# Side-chain swaps in a nanobody against XisI

The target is the XisI protein from Cyanobacteriota.

Target sequence: MQTIFDKEHDHYQIVDLGWDKHRRIYNCVMHLDIKDGKIWIQRNQTDKLLADELVAMGVPKKDIVLGLQPVYAREYTGYGVA

Starting nanobody: EVQLVESGGGVVQPGGSLRLSCAASGFTVSRAHLYWYRQAAGIERELIASISTSGTTYYVDSVKGRFTISRDNSENTMYLQMNSLRAEDTGLYYCAALLTNYDTGRLNFYWGQGTLVTVSS

Computed backbone of the complex, before any changes:
Amino acid sequence: MQTIFDKEHDHYQIVDLGWDKHRRIYNCVMHLDIKDGKIWIQRNQTDKLLADELVAMGVPKKDIVLGLQPVYAREYTGYGVA
Amino acid sequence: EVQLVESGGGVVQPGGSLRLSCAASGFTVSRAHLYWYRQAAGIERELIASISTSGTTYYVDSVKGRFTISRDNSENTMYLQMNSLRAEDTGLYYCAALLTNYDTGRLNFYWGQGTLVTVSS
Repeated sequence: MQTIFDKEHDHYQIVDLGWDKHRRIYNCVMHLDIKDGKIWIQRNQTDKLLADELVAMGVPKKDIVLGLQPVYAREYTGYGVA
Repeated sequence: EVQLVESGGGVVQPGGSLRLSCAASGFTVSRAHLYWYRQAAGIERELIASISTSGTTYYVDSVKGRFTISRDNSENTMYLQMNSLRAEDTGLYYCAALLTNYDTGRLNFYWGQGTLVTVSS
């Protein structure tokens, strides 16, 4: 796995790279943004419950945005909408 | 042993100023996203300001133009300069830090103990 971090614009990715026999593996497994002080979970293909971990650390739900959900669904999640 | 220790809180009159400090140990402030939260009685704590690793700042509307977040990498300390204080700014002020383990993608979020700011006549 490789980390690809744009610290200037607060884009953080973990990418899985490799080969499975003849098959090229190139997949973003995690993508986080920091936007207006809020933590945006844009993609999570890991086995970690990232939003739950942040809440367990005391981060208010309204400061975590599930960017992997369409906008219309976010108000029903209990997390931030934007 | 990550530790955040706030100081500088106190009692101040409306229109006054305070400077809060958040001394960090166990990590370098330049490598973290840093936050100030505040919590008034009976209210959920709210994010009021943040500064990114690159120095980009954010403020909620209620403090814009009055509060300034900054950091001093040589002192490993974050600051909040609070000017034109109002009664509604009364509360417990927390500093916080988000650290990302770049090898595993793990997130660690650390809190200070808080410093009390009271704005009263």

Every structure and outcome here is a computational prediction, and nothing has been measured at the bench.

## The target's strands and the G37 turn

What happens when L98I reshapes the binder's CDR3 leucine that rests on target I39? The variant scores below the starting design, our first reference (the best design so far). It has no reliable pose, which suggests that the site is sensitive to where a side chain branches.

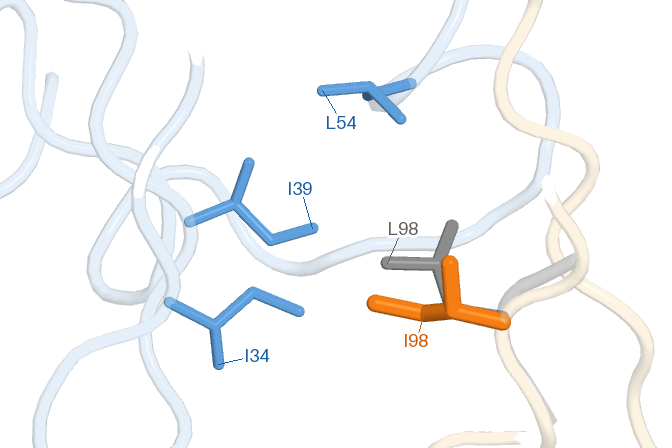
L98I near target I34, I39 and L54, with the old side chain gray, the new one orange and target residues blue. These views use one predicted model apiece and draw its polar contacts as dashes; some don't hold up in repeat predictions, and the text doesn't count them.

How do Y35Q, S50Y and T56N fare together? In the binder, Y35 lies against target G37, S50 grazes it, and T56 has no lasting contact. Predicted affinity is far lower, and no convincing complex forms. Removing one ring and adding another may spoil the fit around the glycine, but the swaps cannot be judged separately.

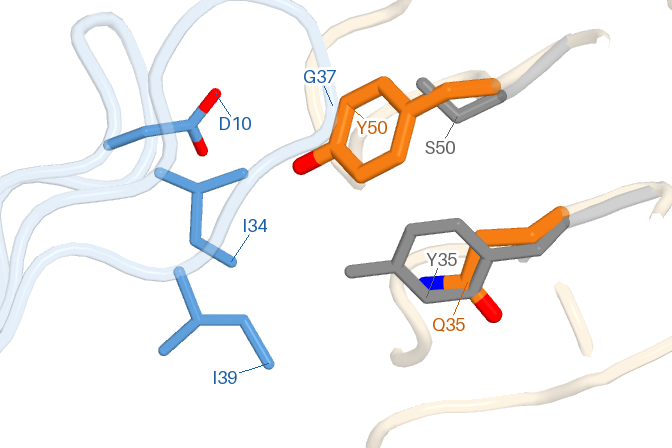
S50Y and Y35Q with target D10, I34, G37 and I39.

## CDR3 and neighboring CDR1

What does L107D do to a CDR3 position nestled against target L32 and L54? It underperforms badly in silico, and the binder cannot be placed with confidence. A carboxylate probably pays heavily for giving up water among leucines.

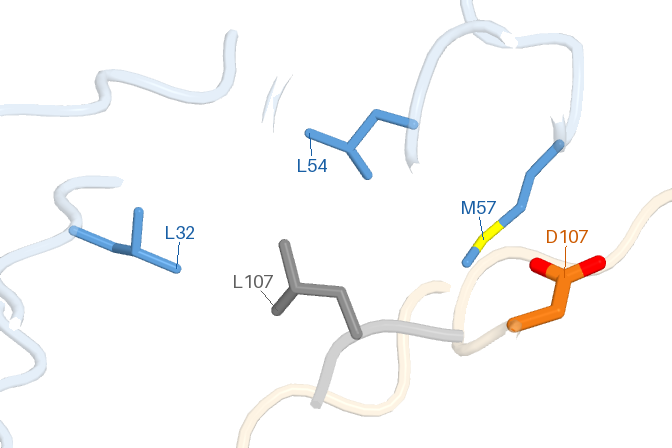
L107D laid onto the reference pose, with target L32, L54 and M57.

How about Y102L, which replaces a CDR3 tyrosine touching target F5 and K7? This variant scores above the reference and takes its place. The leucine keeps the contact with target F5 and lets go of K7. A compact nonpolar group may sit comfortably against that ring in this background, though the contacts offer little explanation.

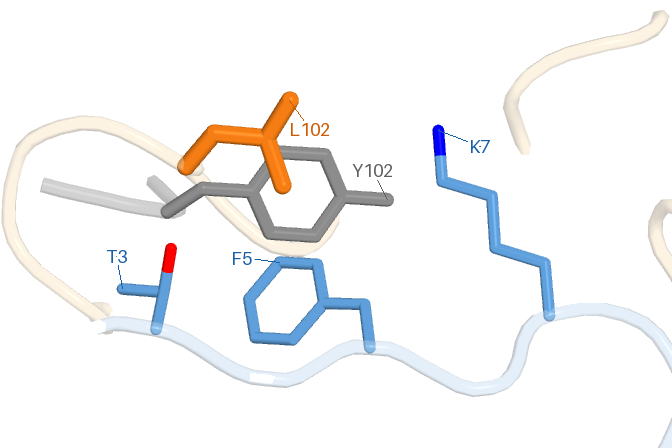
Y102L with target T3, F5 and K7.

Does H33I matter, given that this CDR1 histidine hydrogen-bonds to target D10 and lies against D10 and I34? Predicted affinity is about the same, so the histidine stays. Isoleucine touches only target I34, and binder L98 loses its own contact with that residue. The hydrogen bond seems to contribute little here.

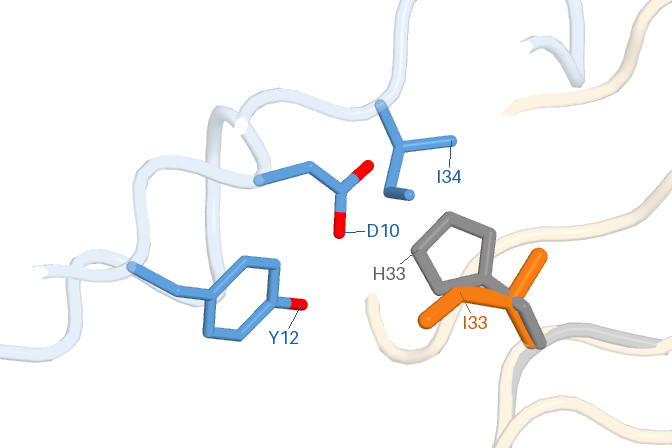
H33I with target D10, Y12 and I34.

## The patch around target I34 and I39

What if L98F puts a ring where the binder's leucine now meets target I34 and I39? It outperforms the reference in silico and is carried forward with Y102L. Phenylalanine keeps both partners, while binder F109 gains target I39, binder L107 shifts from target L32 to L50, and binder H33 loses its hydrogen bond. The larger side chain plausibly fills this hydrophobic patch more fully.

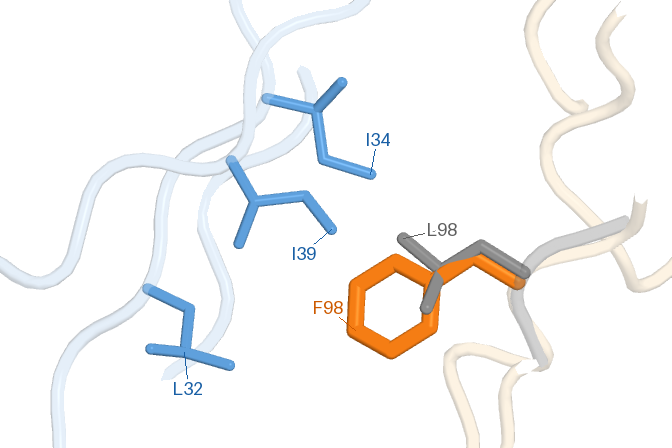
L98F with target L32, I34 and I39.

How does F109M play out, where the CDR3 phenylalanine spans target I39, M57 and V59? Predicted affinity is lower. Methionine holds target M57 and V59 but misses I39, and binder H33 regains its bond to target D10. The flexible chain probably covers this surface less well in the present setting.

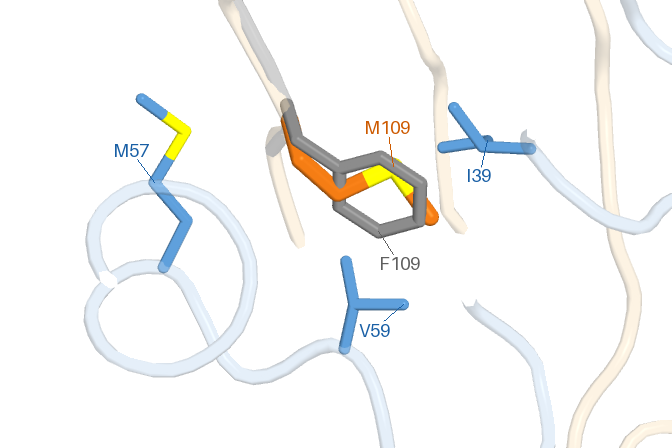
F109M with target I39, M57 and V59.

What follows from F98G, at the binder ring resting on target I34 and I39? The design scores far below the reference and has no dependable pose. Glycine has no side chain, so it likely leaves a cavity and loosens the base of CDR3.

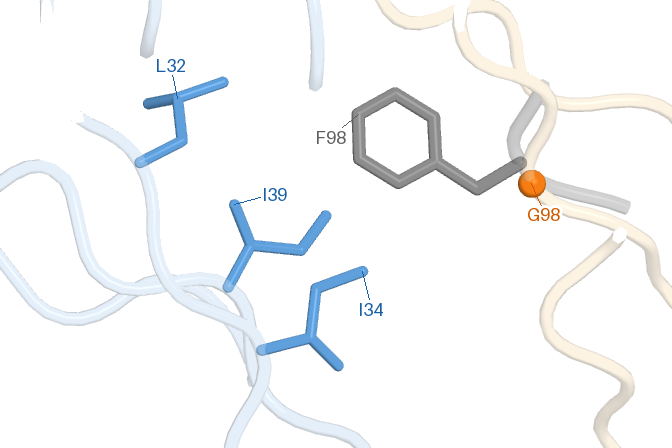
F98G with target L32, I34 and I39.

And F98Y, which adds a hydroxyl to the same ring beside target I34 and I39? Predicted affinity is much lower. Tyrosine keeps target I34 but loses I39, although binder L107 picks up target M57. The hydroxyl may be too polar or too long for this spot, so F98 stays.

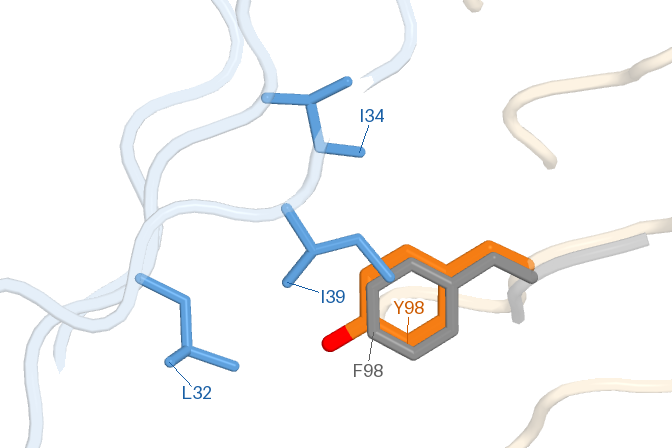
F98Y with target L32, I34 and I39.

## The CDR3 tip and CDR2

What comes of combining Y58N, L102M and L107Y? Binder Y58 touches target D36, L102 now covers target F5, I14 and L32, and L107 meets target L50 and L54. The trio underperforms by a wide margin in silico.

The asparagine hydrogen-bonds to the backbone of target D36. The methionine keeps target F5, loses I14 and L32, and bonds through its backbone to T3. The tyrosine adds target L32 and M57, plus a hydrogen bond to E53. New polar bonds may not repay the cost of shedding water, but no single swap can be blamed.

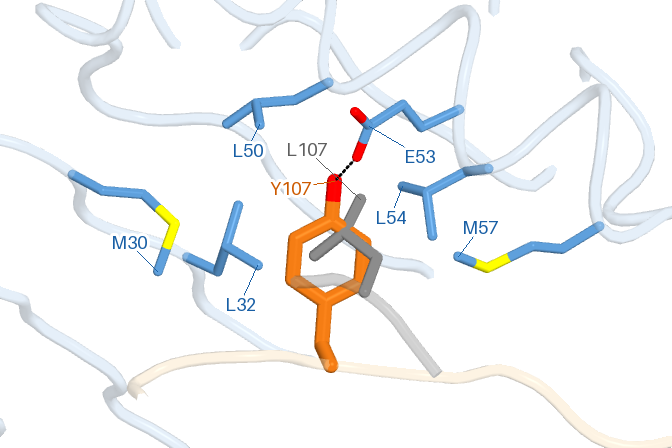
L107Y with target M30, L32, L50, E53, L54 and M57.

Where do S52L, T100F and F109M lead? Binder S52 brushes target D10, T100 leans on target Y12, and F109 covers target I39, M57 and V59. The result scores far below the reference. The leucine reaches target D10 and I34, and the new ring adds F5 and M30, but the methionine misses I39. Binder Y35 also loses its hydrogen bond to the target G37 backbone, hinting that the added bulk shifts the fit.

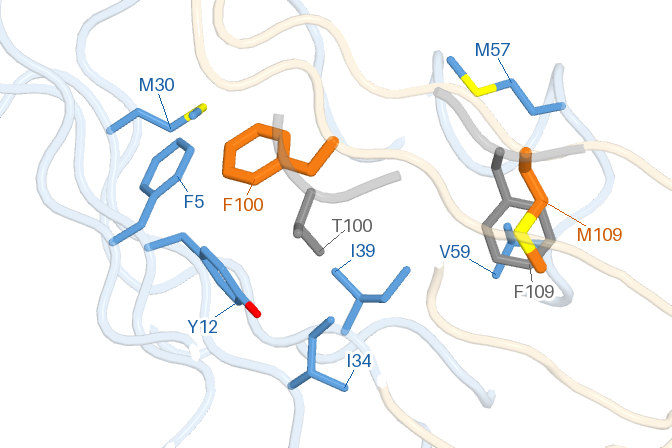
T100F and F109M with target F5, Y12, M30, I34, I39, M57 and V59.

How does CDR3 respond to L102H, D103L and L107R? Binder L102 sits on target F5, I14 and L32, D103 skims target T3, and L107 contacts target L50 and L54. Predicted affinity drops sharply, and no trustworthy pose emerges. Putting polar or charged groups in place of both leucines is a likely cause, consistent with L107D.

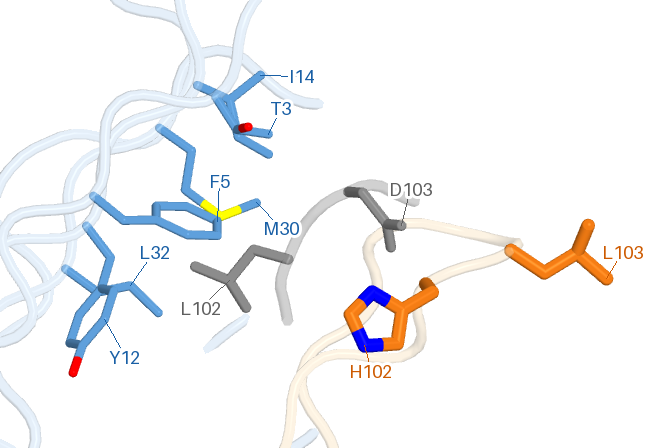
L102H and D103L laid onto the reference pose, with target T3, F5, Y12, I14, M30 and L32.

What does T100F do alone, replacing the threonine next to target Y12? It scores below the reference. The ring touches target F5, Y12, I14 and M30, and binder H33 gains a hydrogen bond to target Y12. These richer contacts do not explain the decline, though crowding is a possibility.

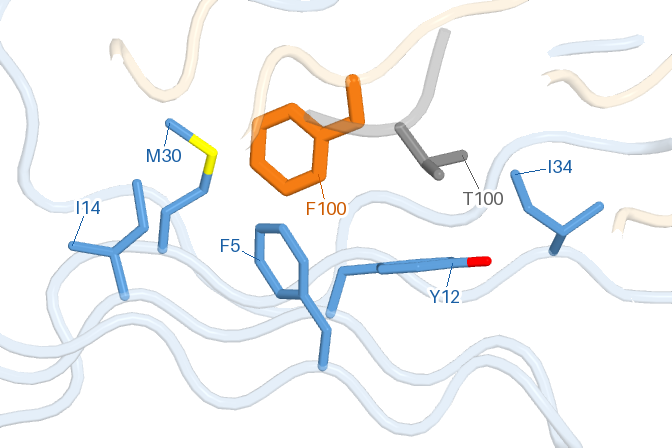
T100F with target F5, Y12, I14, M30 and I34.

## Around target D10, D36 and M57

What is the effect of H33I, Y58H and L99F? Binder H33 touches target I34, Y58 touches target D36, and L99 has no regular partner. The combination underperforms in silico. These positions show the same contacts afterward, while binder T100 slides from target Y12 to F5, so the cost may be indirect.

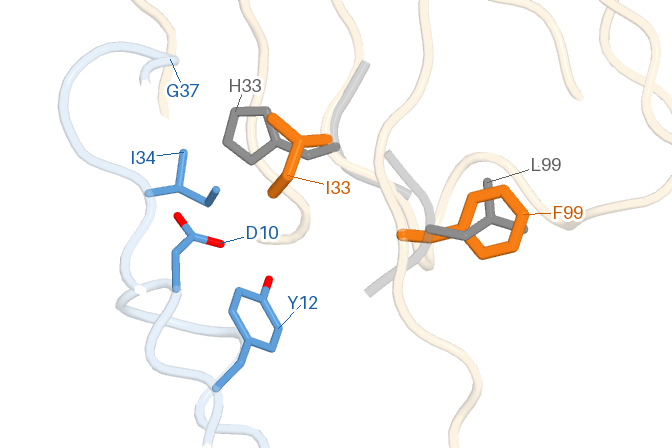
H33I and L99F with target D10, Y12, I34 and G37.

Does Y58M change anything where the CDR2 tyrosine lies against target D36? The variant scores about level with the reference and is not adopted. Methionine makes the same contact, suggesting that this site does not require a ring.

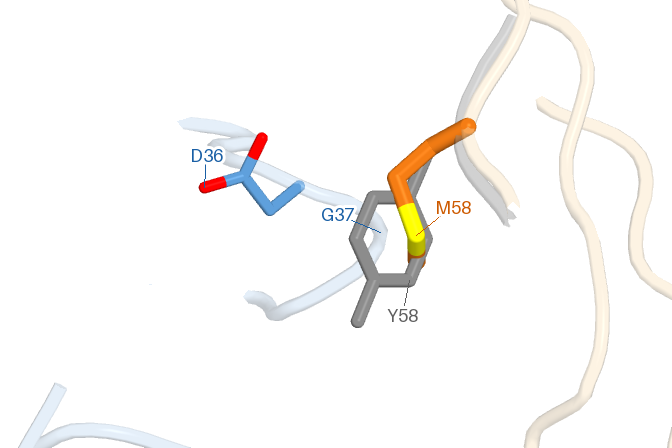
Y58M with target D36 and G37.

How do T56I, Y58H and F109M work together? Binder T56 has no consistent contact, Y58 meets target D36, and F109 bridges target I39, M57 and V59. Predicted affinity is far lower. The isoleucine just reaches target E8, the histidine keeps D36, and the methionine again loses I39. Such modest changes do not account for so large a drop.

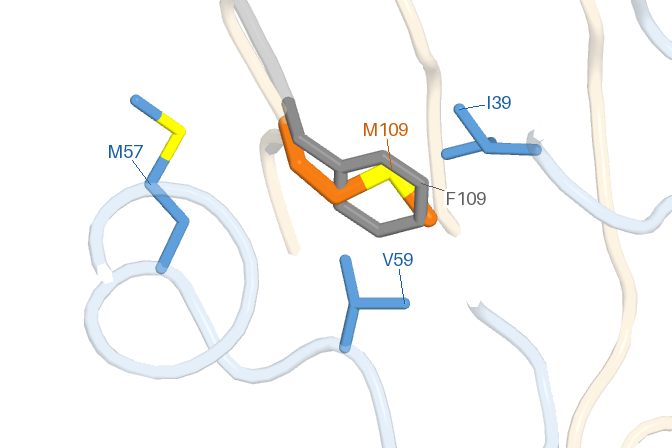
F109M with target I39, M57 and V59.

What does H33I do with F98 in place, now that the histidine contacts only target I34? This time it scores below the reference. Isoleucine touches the same residue, so the contacts give no reason. The contrast with the earlier trial suggests that binder position 98 influences what fits at 33.

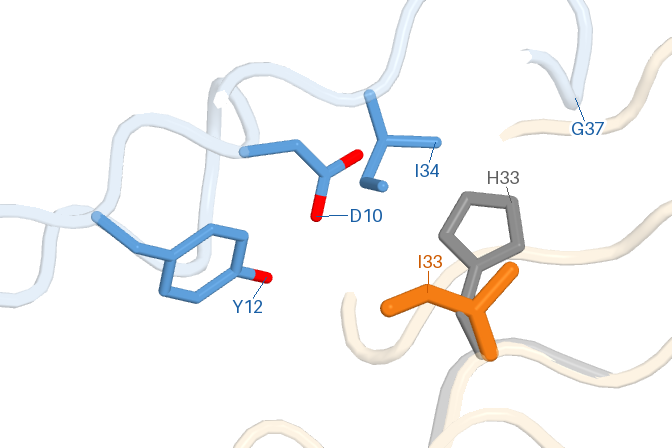
H33I with target D10, Y12, I34 and G37.

What about Y35F, L102Y and F109M together? Binder Y35 lies on target G37 and hydrogen-bonds to its backbone, L102 covers target F5, I14 and L32, and F109 spans target I39, M57 and V59. This variant outperforms the reference in silico, and all three swaps are kept.

Binder F35 stays on target G37 without the hydrogen bond, Y102 moves to target T3 and forms a backbone hydrogen bond there, and M109 holds target M57 and V59. Elsewhere, binder H33 bonds to target D10 again and F98 gains target Y12, while L107 leaves target L50 and L54. Since F109M hurts alone and L102Y undoes an earlier gain, the benefit probably depends on context, and this trial isolates none of the swaps.

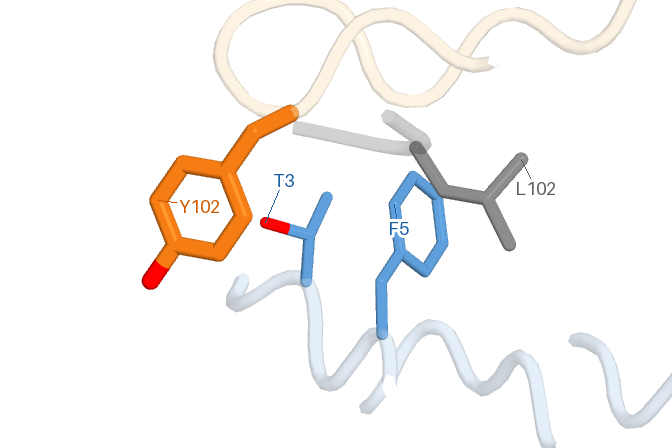
L102Y with target T3 and F5, the old binder laid onto the new pose.

## The whole interface

That variant is the best overall. It differs from the start by Y35F, L98F and F109M, with position 102 back to tyrosine. Its interface is confidently modelled, and its predicted affinity is far higher than the starting design's.

Final nanobody: EVQLVESGGGVVQPGGSLRLSCAASGFTVSRAHLFWYRQAAGIERELIASISTSGTTYYVDSVKGRFTISRDNSENTMYLQMNSLRAEDTGLYYCAAFLTNYDTGRLNMYWGQGTLVTVSS

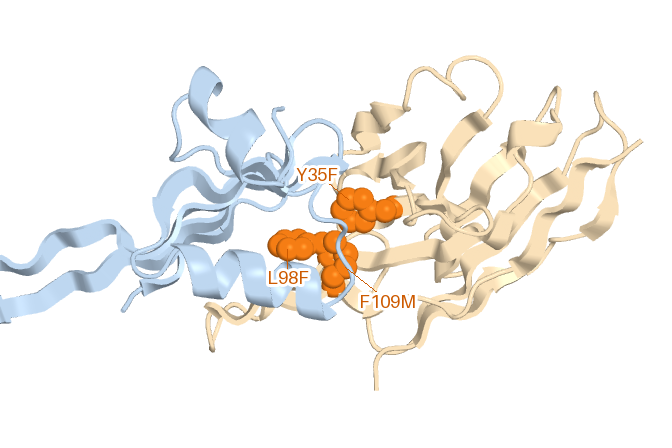
The final complex, with the target pale blue, the binder pale orange and side chains that differ from the start as orange spheres.

The predictions favor a hydrophobic CDR3 built around phenylalanine at binder position 98, against target Y12, I34 and I39. They also favor leucine at 107, a small threonine at 100, and a nonpolar residue at 109 over target M57 and V59. The choice of phenylalanine or methionine at 109, like that of leucine or tyrosine at 102, appears to depend on the rest of the design.

Around this core, the favored binder keeps H33 near target D10 and I34, an aromatic ring at 35 over target G37, and framework W111 hydrogen-bonded to the target M57 backbone. Binder position 58 accepts tyrosine or methionine. The predictions argue against glycine, isoleucine or tyrosine at 98, charge at 107 and a bulky ring at 100, even where that ring touches more of the target.